The target is an Rrf2 family transcriptional regulator from a Planctomycetaceae bacterium.

Target sequence: MISQTTEYALRAVVFLANRPDESCTTVVIAEGTQVPTGYLAKVMHSLARAGIVHSQRGPHGGFHLQADPKDLTALDVTEVMEPVQRFGKCPLGIEHHTPGLCPLHRVLDDIGAIMEETLGKTTIADLLKGDGGRIPLCKVAADNDIHQITD

Starting minibinder: GINELYRALQYVKDPIRFVRLLLSFDPNSKMFLDLLKRAKRAAKMVKREIARREAGGGGDADAAAAAANQ

Folding the sequences together gives this model.
């Protein structure tokens, strides 16, 4: 449904939104977000190409958030990397279906639809209410993934 | 078949992980909590169907096992 690279993009955008007057290198962003530096370079260049971040070159360069967090949605960030994948829509696109006769396919497509709607209603500013992606990301990687999955 | 059910299970795991990331930023979001609940419910439905087919003798044999029981 949503790729790991898309998760990394959201972490990076929230990290920069908490530092509106800074130009952050990929090393600084990687440390703050726990995103592997190899993935982060691709993520940041895609975000820059979309106008969400500004990339400044040279030894004093880095990235800063260019879009206004109050006007940027989590869906906007997601769609830079790839659209939210719907299960009822085969990636190979063969069908006109109506898998609507399959209750499981309908439930899975509804999850995709609700995810897309939720991300479209969520601004990056809404996500800044906590520590802004630095401290929670570290705790999410260590504890919350396993604990929350079991609950 | 059973392969599609395992694909469906992988499909619902992504939103569970991603919504937990969103909740790490905004723990009190009713939208995120509702979406997490819905995604967990969907995963449970898929897991129940996988378990039903595997208890029936390995997926495709499930229909044959039910017929034999009649």
């Amino acid at each position: 449904m949503i790729s790991q690279t898309t998760e990394y993009a959201l972490r990076a955008v929230v990290f920069l939104a908490n530092r509106p007057d800074e130009s952050c290198t990929t090393v600084v962003i990687a440390e703050g977000t726990q995103v592997p530096t190899g993935y982060l370079a691709k993520v940041m260049h895609s975000l820059a190409r979309a106008g969400i971040v500004h990339s400044q070159r040279g030894p004093h360069g880095g990235f800063h958030l260019q879009a206004d967090p109050k006007d940027l949605t989590a869906l906007d960030v997601t769609e830079v990397m790839e659209p939210v994948q719907r299960f009822g829509k085969c990636p190979l696109g063969i069908e006109h279906h109506t898998p609507g006769l399959c209750p499981l396919h309908r439930v899975l497509d509804d999850i995709g639809a609700i995810m897309e709607e939720t991300l479209g209603k969520t601004t990056i500013a809404d996500l800044l209410k906590g520590d802004g992606g630095r401290i929670p990301l570290c705790k999410v990687a260590a504890d919350n993934d396993i604990h929350q999955i079991t609950d | 078949g059973i392969n599609e059910l395992y694909r469906a299970l992988q499909y619902v795991k992504d939103p569970i992980r991603f919504v937990r990331l969103l909740l790490s930023f905004d723990p009190n979001s009713k939208m995120f909590l509702d979406l997490l609940k819905r995604a967990k419910r969907a995963a449970k439905m898929v897991k129940r169907e996988i378990a039903r087919r595997e208890a029936g003798g390995g997926g495709d044999a499930d229909a044959a096992a039910a017929a034999a029981n009649q």

All structures and binding effects here are model predictions, and experiments might show otherwise.

The first variant makes P15F and F25Y in binder helix 1, where P15 rests on target M1 and I111, and F25 on target V14, L127, G133 and L137. The pair improves predicted affinity, and the variant becomes the incumbent, the design that later substitutions build on and are compared with. F15 reaches target I2, I111, G112 and M115, while Y25 keeps only V14 and L127. Fuller hydrophobic burial at position 15 is the likelier cause, though neither change is tested alone.

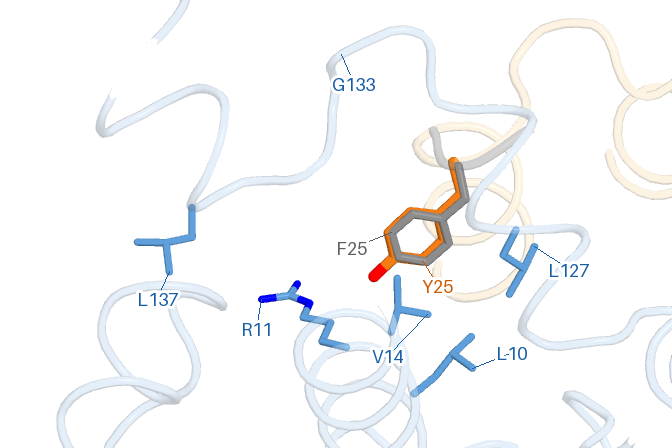
F25Y beside target V14, L127 and L137, with the old side chain gray, the new one orange and target residues blue. Here and below, any dashes link polar atoms that lie close in one sampled model; the text follows the consensus of the predictions, so the two can differ.

Next come A8S, D14E and Y25V in helix 1, with F32Y in helix 2. A8 touches target F87, D14 grazes the target's N-terminus, Y25 lies on V14 and L127, and F32 meets T118, T122 and L127. The outcome is a large loss of predicted binding. The binder shifts, V25 no longer reaches target V14, and Y32 keeps only T118. Reduced nonpolar coverage of this patch may be responsible.

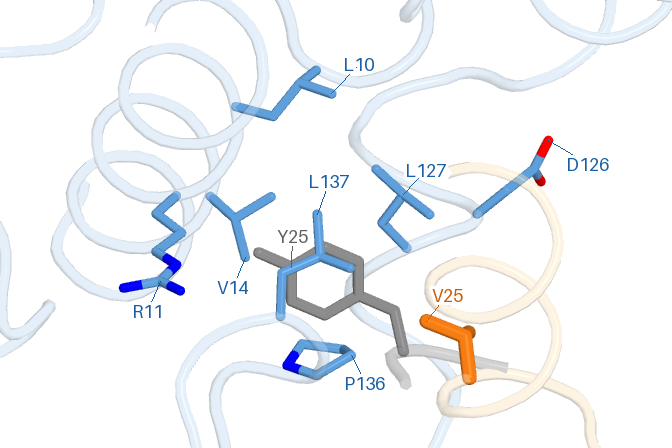
Y25V near target R11, V14 and L127.

G1I and D26S fall in binder loops, and M31Q in helix 2. G1 forms a backbone hydrogen bond with target L92, D26 brushes G130, and M31 skims T118 and T122. With these substitutions, predicted binding goes down sharply. I1 loses the hydrogen bond, S26 and Q31 make only glancing contacts, and the start of helix 1 lets go of target P91 and F87. Glycine's flexibility may have helped that end settle.

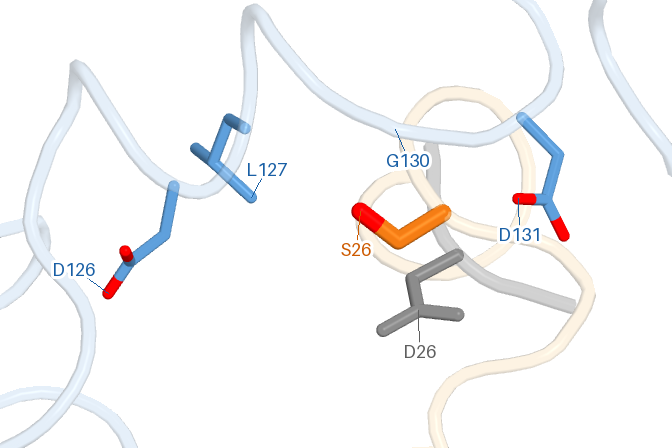
D26S near target D126, L127, G130 and D131.

L35R and A42R alter helix 2, and D62Y alters helix 3. L35 lies against target I114 and M115, A42 is loosely near V107, L108 and I111, and D62 is off the interface. Predicted affinity decreases greatly. R35 and R42 form salt bridges with target E117 and D110, but R35 gives up M115 and approaches the positive K121, and the binder moves. Ion pairs seem poor compensation for crowding a hydrophobic face with long, charged side chains.

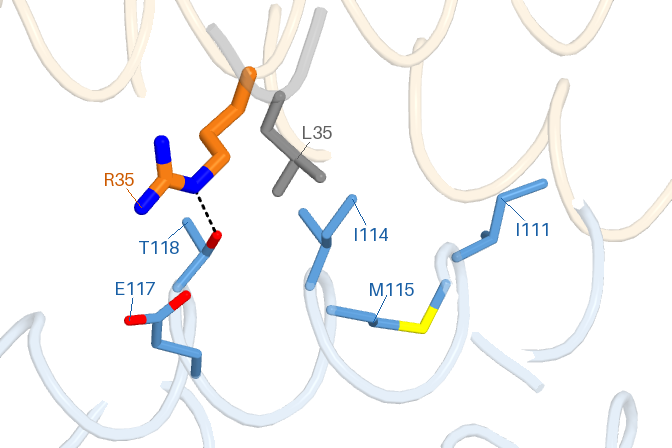
L35R among target I114, M115, E117 and T118.

Another variant combines R17K and Y25W in helix 1 with V46N in helix 2. R17 pairs with target E7 and hydrogen-bonds to the I2 backbone, Y25 covers V14 and L127, and V46 touches L104. Predicted binding heads steeply downward. No reliable placement of the binder emerges, so contacts cannot say which substitution is responsible.

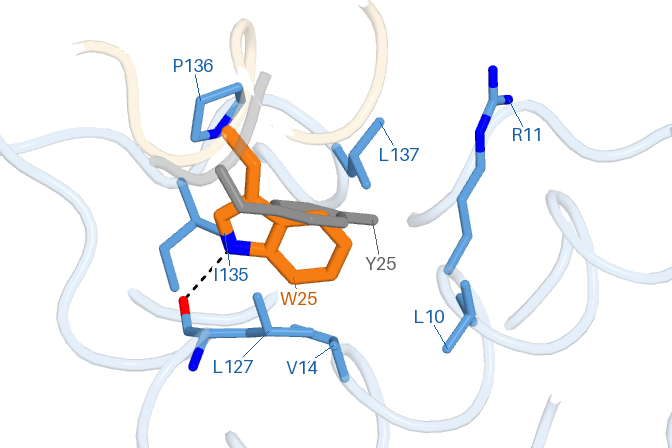
Y25W with target R11, V14 and L127.

E4Q and S24A in helix 1 accompany D26K in the loop and R38V in helix 2. E4 leans on target P91, S24 has no lasting contact, D26 is near G130, and R38 lies along I114. The set renders the binder less potent in the prediction. In a shifted pose, Q4 meets target I94 and K26 meets L127, but V38 hardly reaches I114. Lost hydrogen bonds from binder G1 and Y11 to the target backbone may contribute.

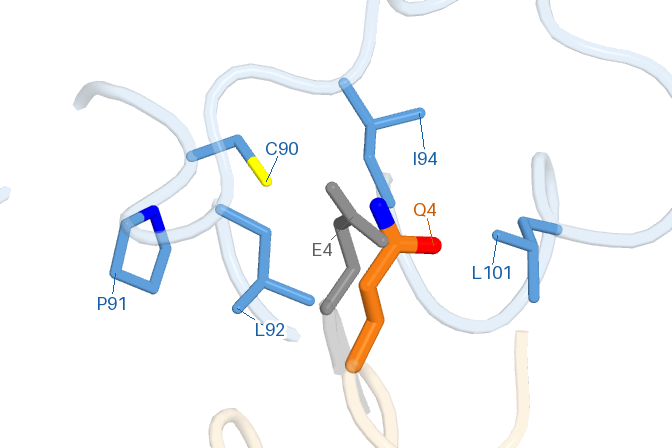
E4Q near target P91, L92 and I94.

L5F, V12L and Y25W enlarge helix 1 residues that touch, respectively, target P91, I111, and V14 with L127. Together they greatly weaken predicted affinity. Each finds partners: F5 meets target L101 and L104, L12 meets L108, and W25 adds L10 and R11. Yet the binder is displaced, losing contacts with target F87, P91 and L92, which suggests the added bulk does not fit the original arrangement.

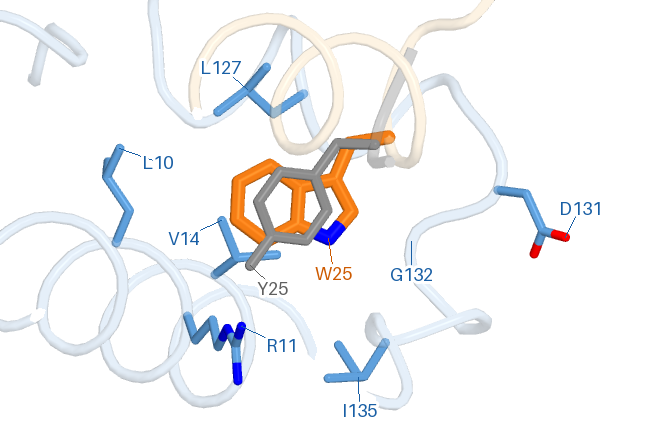
Y25W against target L10, R11, V14 and L127.

V12L appears again, now with F18Y and L22V, all in helix 1. V12 contacts target I111, L22 contacts L119, and F18 sits in a pocket of I2, E7, L10, T78, M115 and L119. The result is a major loss of computed binding. The pose changes, Y18 touches only target M115 and P136, V22 moves to P136, and R17's salt bridge breaks. The largely nonpolar pocket may have no room or partner for a hydroxyl.

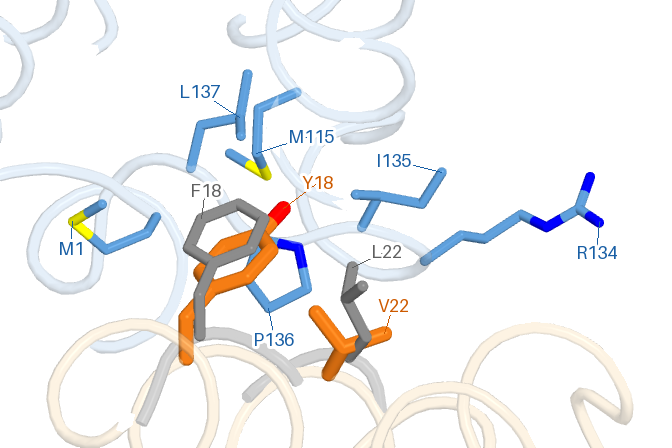
F18Y and L22V near target M115 and P136, with the old binder laid onto the new pose.

R7F, A8I and L22I also lie in helix 1. R7 is close to the like-charged target K89, A8 touches F87, and L22 touches L119. If these are made, predicted binding falls a long way. F7 removes the repulsion but only grazes target Q85, I8 turns to L108, and I22 sits loosely. Contacts with target P91 and L92 also vanish. The β-branched isoleucines may fit poorly where alanine and leucine sat.

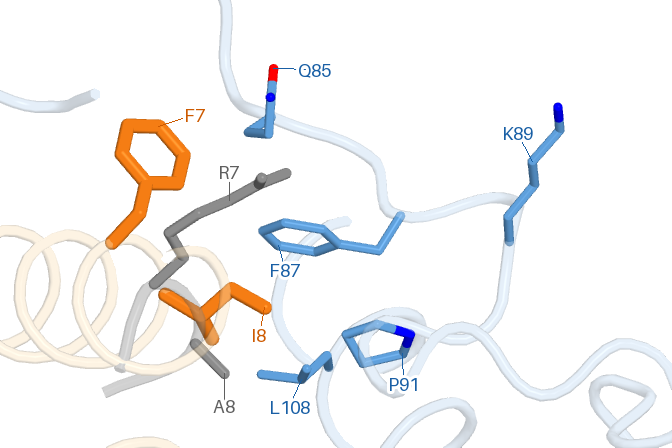
A8I and R7F near target Q85, F87, K89 and L108.

Y11W in helix 1 is joined by L33R and A39I in helix 2. Y11 touches target M1, F87 and I111 and hydrogen-bonds to the Q85 backbone, L33 has no steady partner, and A39 just reaches I111. Predicted affinity increases, making this the incumbent. W11 forgoes the hydrogen bond but adds target L108 and G112, I39 settles on I111, and R33 stays clear of the target. Better filling of the hydrophobic surface is a plausible explanation.

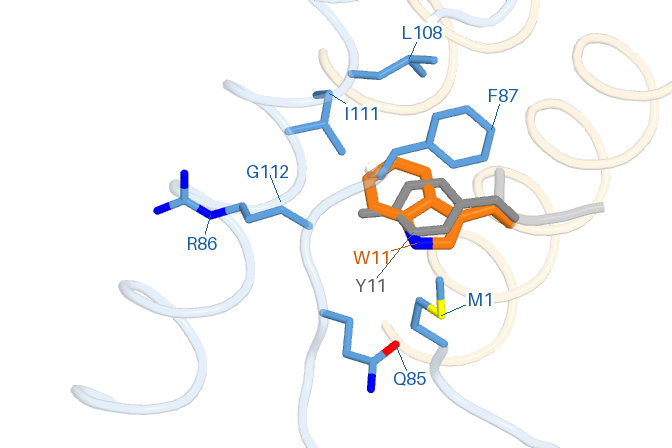
Y11W among target M1, F87, L108, I111 and G112.

The next set is V12A, F15T and L21I in helix 1, plus R53N in helix 2. V12 skims target L108, F15 covers I2, I111 and M115, L21 spans E7, L10 and R11, and R53 is away from the interface. The predicted direction for binding is downward. A12 loses touch, T15 retains only target M115, and I21 only E7, so thinner packing along helix 1 probably accounts for it.

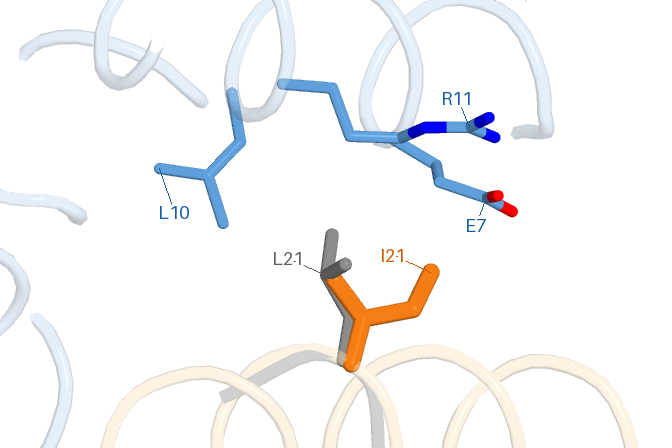
L21I beside target E7, L10 and R11.

A8D and D14S in helix 1 come with D26A in the loop and F32L in helix 2. A8 rests on target F87, D14 and D26 lightly touch the N-terminus and G130 respectively, and F32 contacts T118, T122 and L127. These render the binder more potent by prediction, and it takes over as incumbent. D8 hydrogen-bonds to target H105 while touching F87 and L108, and S14 hydrogen-bonds to the I2 backbone. A26 and L32 make only light contact, so the new polar interactions are the likelier source of the gain.

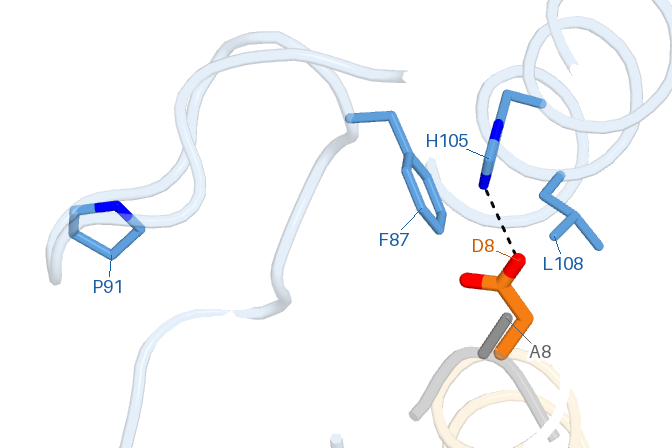
A8D near target F87, H105 and L108.

E4V, W11F and F18M change helix 1, and A26V the loop. E4 hovers near target H105, W11 spans M1, Q85, F87, L108 and G112, F18 fills its pocket, and A26 brushes L127. The combination weakens predicted affinity. V4 makes no steady contact and V26 gains a hold on target L127, but F11 loses L108 and G112, and M18 loses T6, T78 and L119. Both replacements appear to underfill their sites.

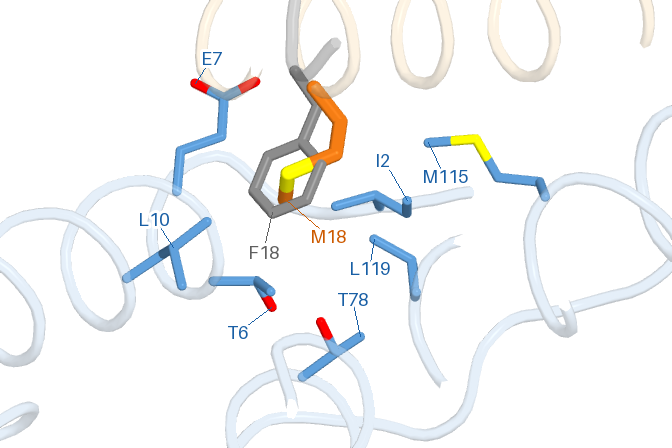
F18M in the pocket of target I2, T6, L10, T78, M115 and L119.

L5M, F15Y, F18R and Y25F run along helix 1. L5 touches target L101, F15 touches I2, V84, I111 and M115, F18 occupies the pocket around L10, and Y25 covers V14 and L127. The outcome is a severe loss of predicted binding. R18 pairs with target E82 and abandons most of the pocket, Y15 trades I2 and I111 for a hydrogen bond to the Q85 backbone, and M5 sits loosely. F25 keeps the same partners, so the vacated hydrophobic sites are the stronger suspects.

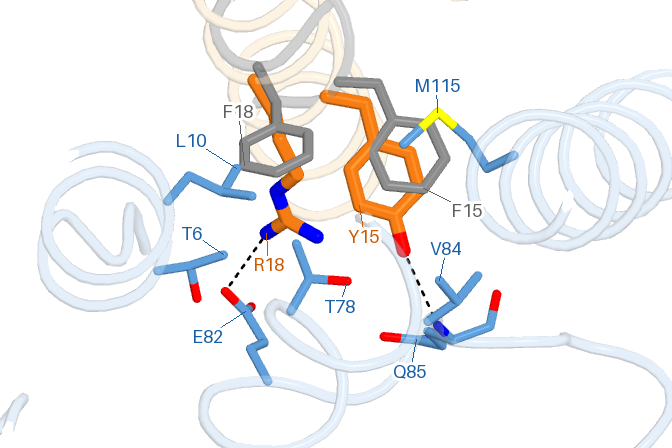
F18R and F15Y near target T6, E82, V84, Q85 and M115.

E4M changes a helix 1 residue that just skims target T98, L101 and H105, and N28H a loop residue without a steady partner. With both made, predicted binding stays about where it was, and the incumbent remains. Neither new side chain engages the target, consistent with peripheral positions.

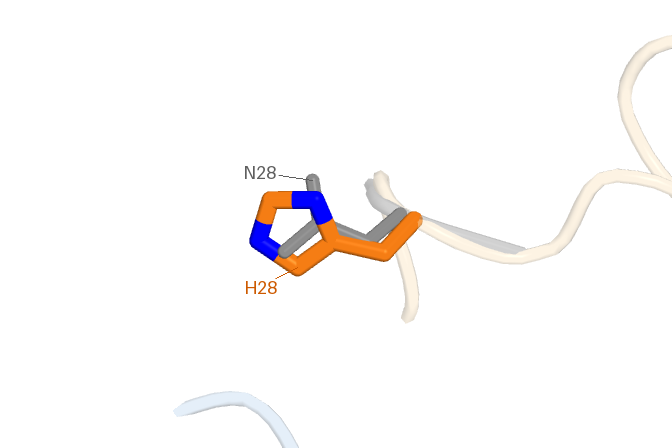
N28H, with no target residue close enough to be drawn.

W11Q, S14W and L22V in helix 1 are combined with I39M in helix 2. W11 lies across target M1, F87 and L108, S14 bonds to the I2 backbone, L22 touches L10 and L127, and I39 is loosely near I111 and M115. Predicted affinity decreases markedly. W14 lies along target I2, S3 and Q4, and M39 rests on I111 and M115, but the pose shifts, V22 loosens and Q11 holds nothing. Losing the tryptophan anchor at position 11 probably outweighs the additions.

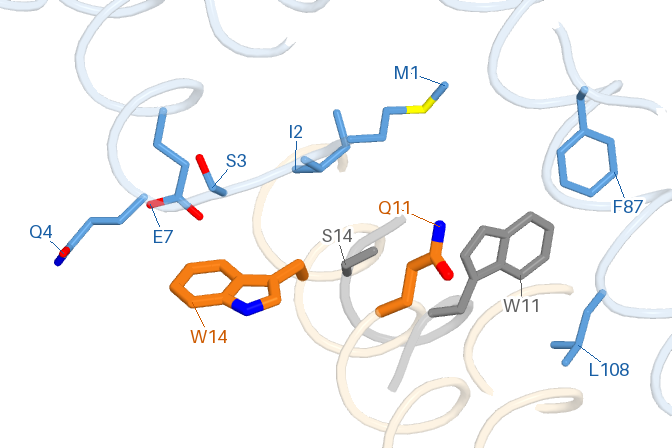
W11Q and S14W near target M1, I2, S3, Q4, F87 and L108.

The best design overall carries A8D, Y11W, D14S, P15F, F25Y, D26A, F32L, L33R and A39I. It is predicted to bind far better than the start, with a confidently modelled interface.

Final sequence: GINELYRDLQWVKSFIRFVRLLLSYAPNSKMLRDLLKRIKRAAKMVKREIARREAGGGGDADAAAAAANQ

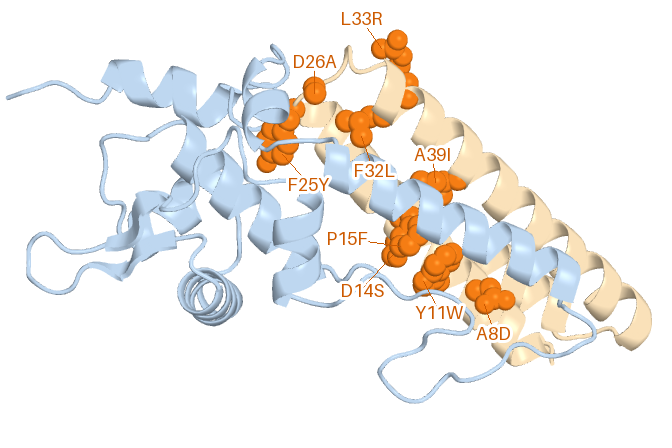
The final complex, with the target pale blue, the binder pale orange and side chains that differ from the start as orange spheres.

No substitution is tested alone, so the preferences by position are inferences. The predictions favor an aromatic spine on binder helix 1: tryptophan at 11 against target M1, F87 and L108, phenylalanine at 15 against I2, I111 and M115, and phenylalanine at 18 in the pocket of L10, T78 and L119. Leucines at 21 and 22 and tyrosine at 25 extend it toward target V14 and L127, while L35, A42, M45 and V46 in helix 2 cover the nonpolar face from target L104 to T118. Polar groups are favored at the edges, with D8 to target H105, S14 to the I2 backbone and R17 to E7.

The predictions disfavor smaller or more polar replacements for the aromatics at 11, 15 and 18, β-branched residues at 22, valine or tryptophan at 25, and arginines within the hydrophobic contact, even when they form salt bridges.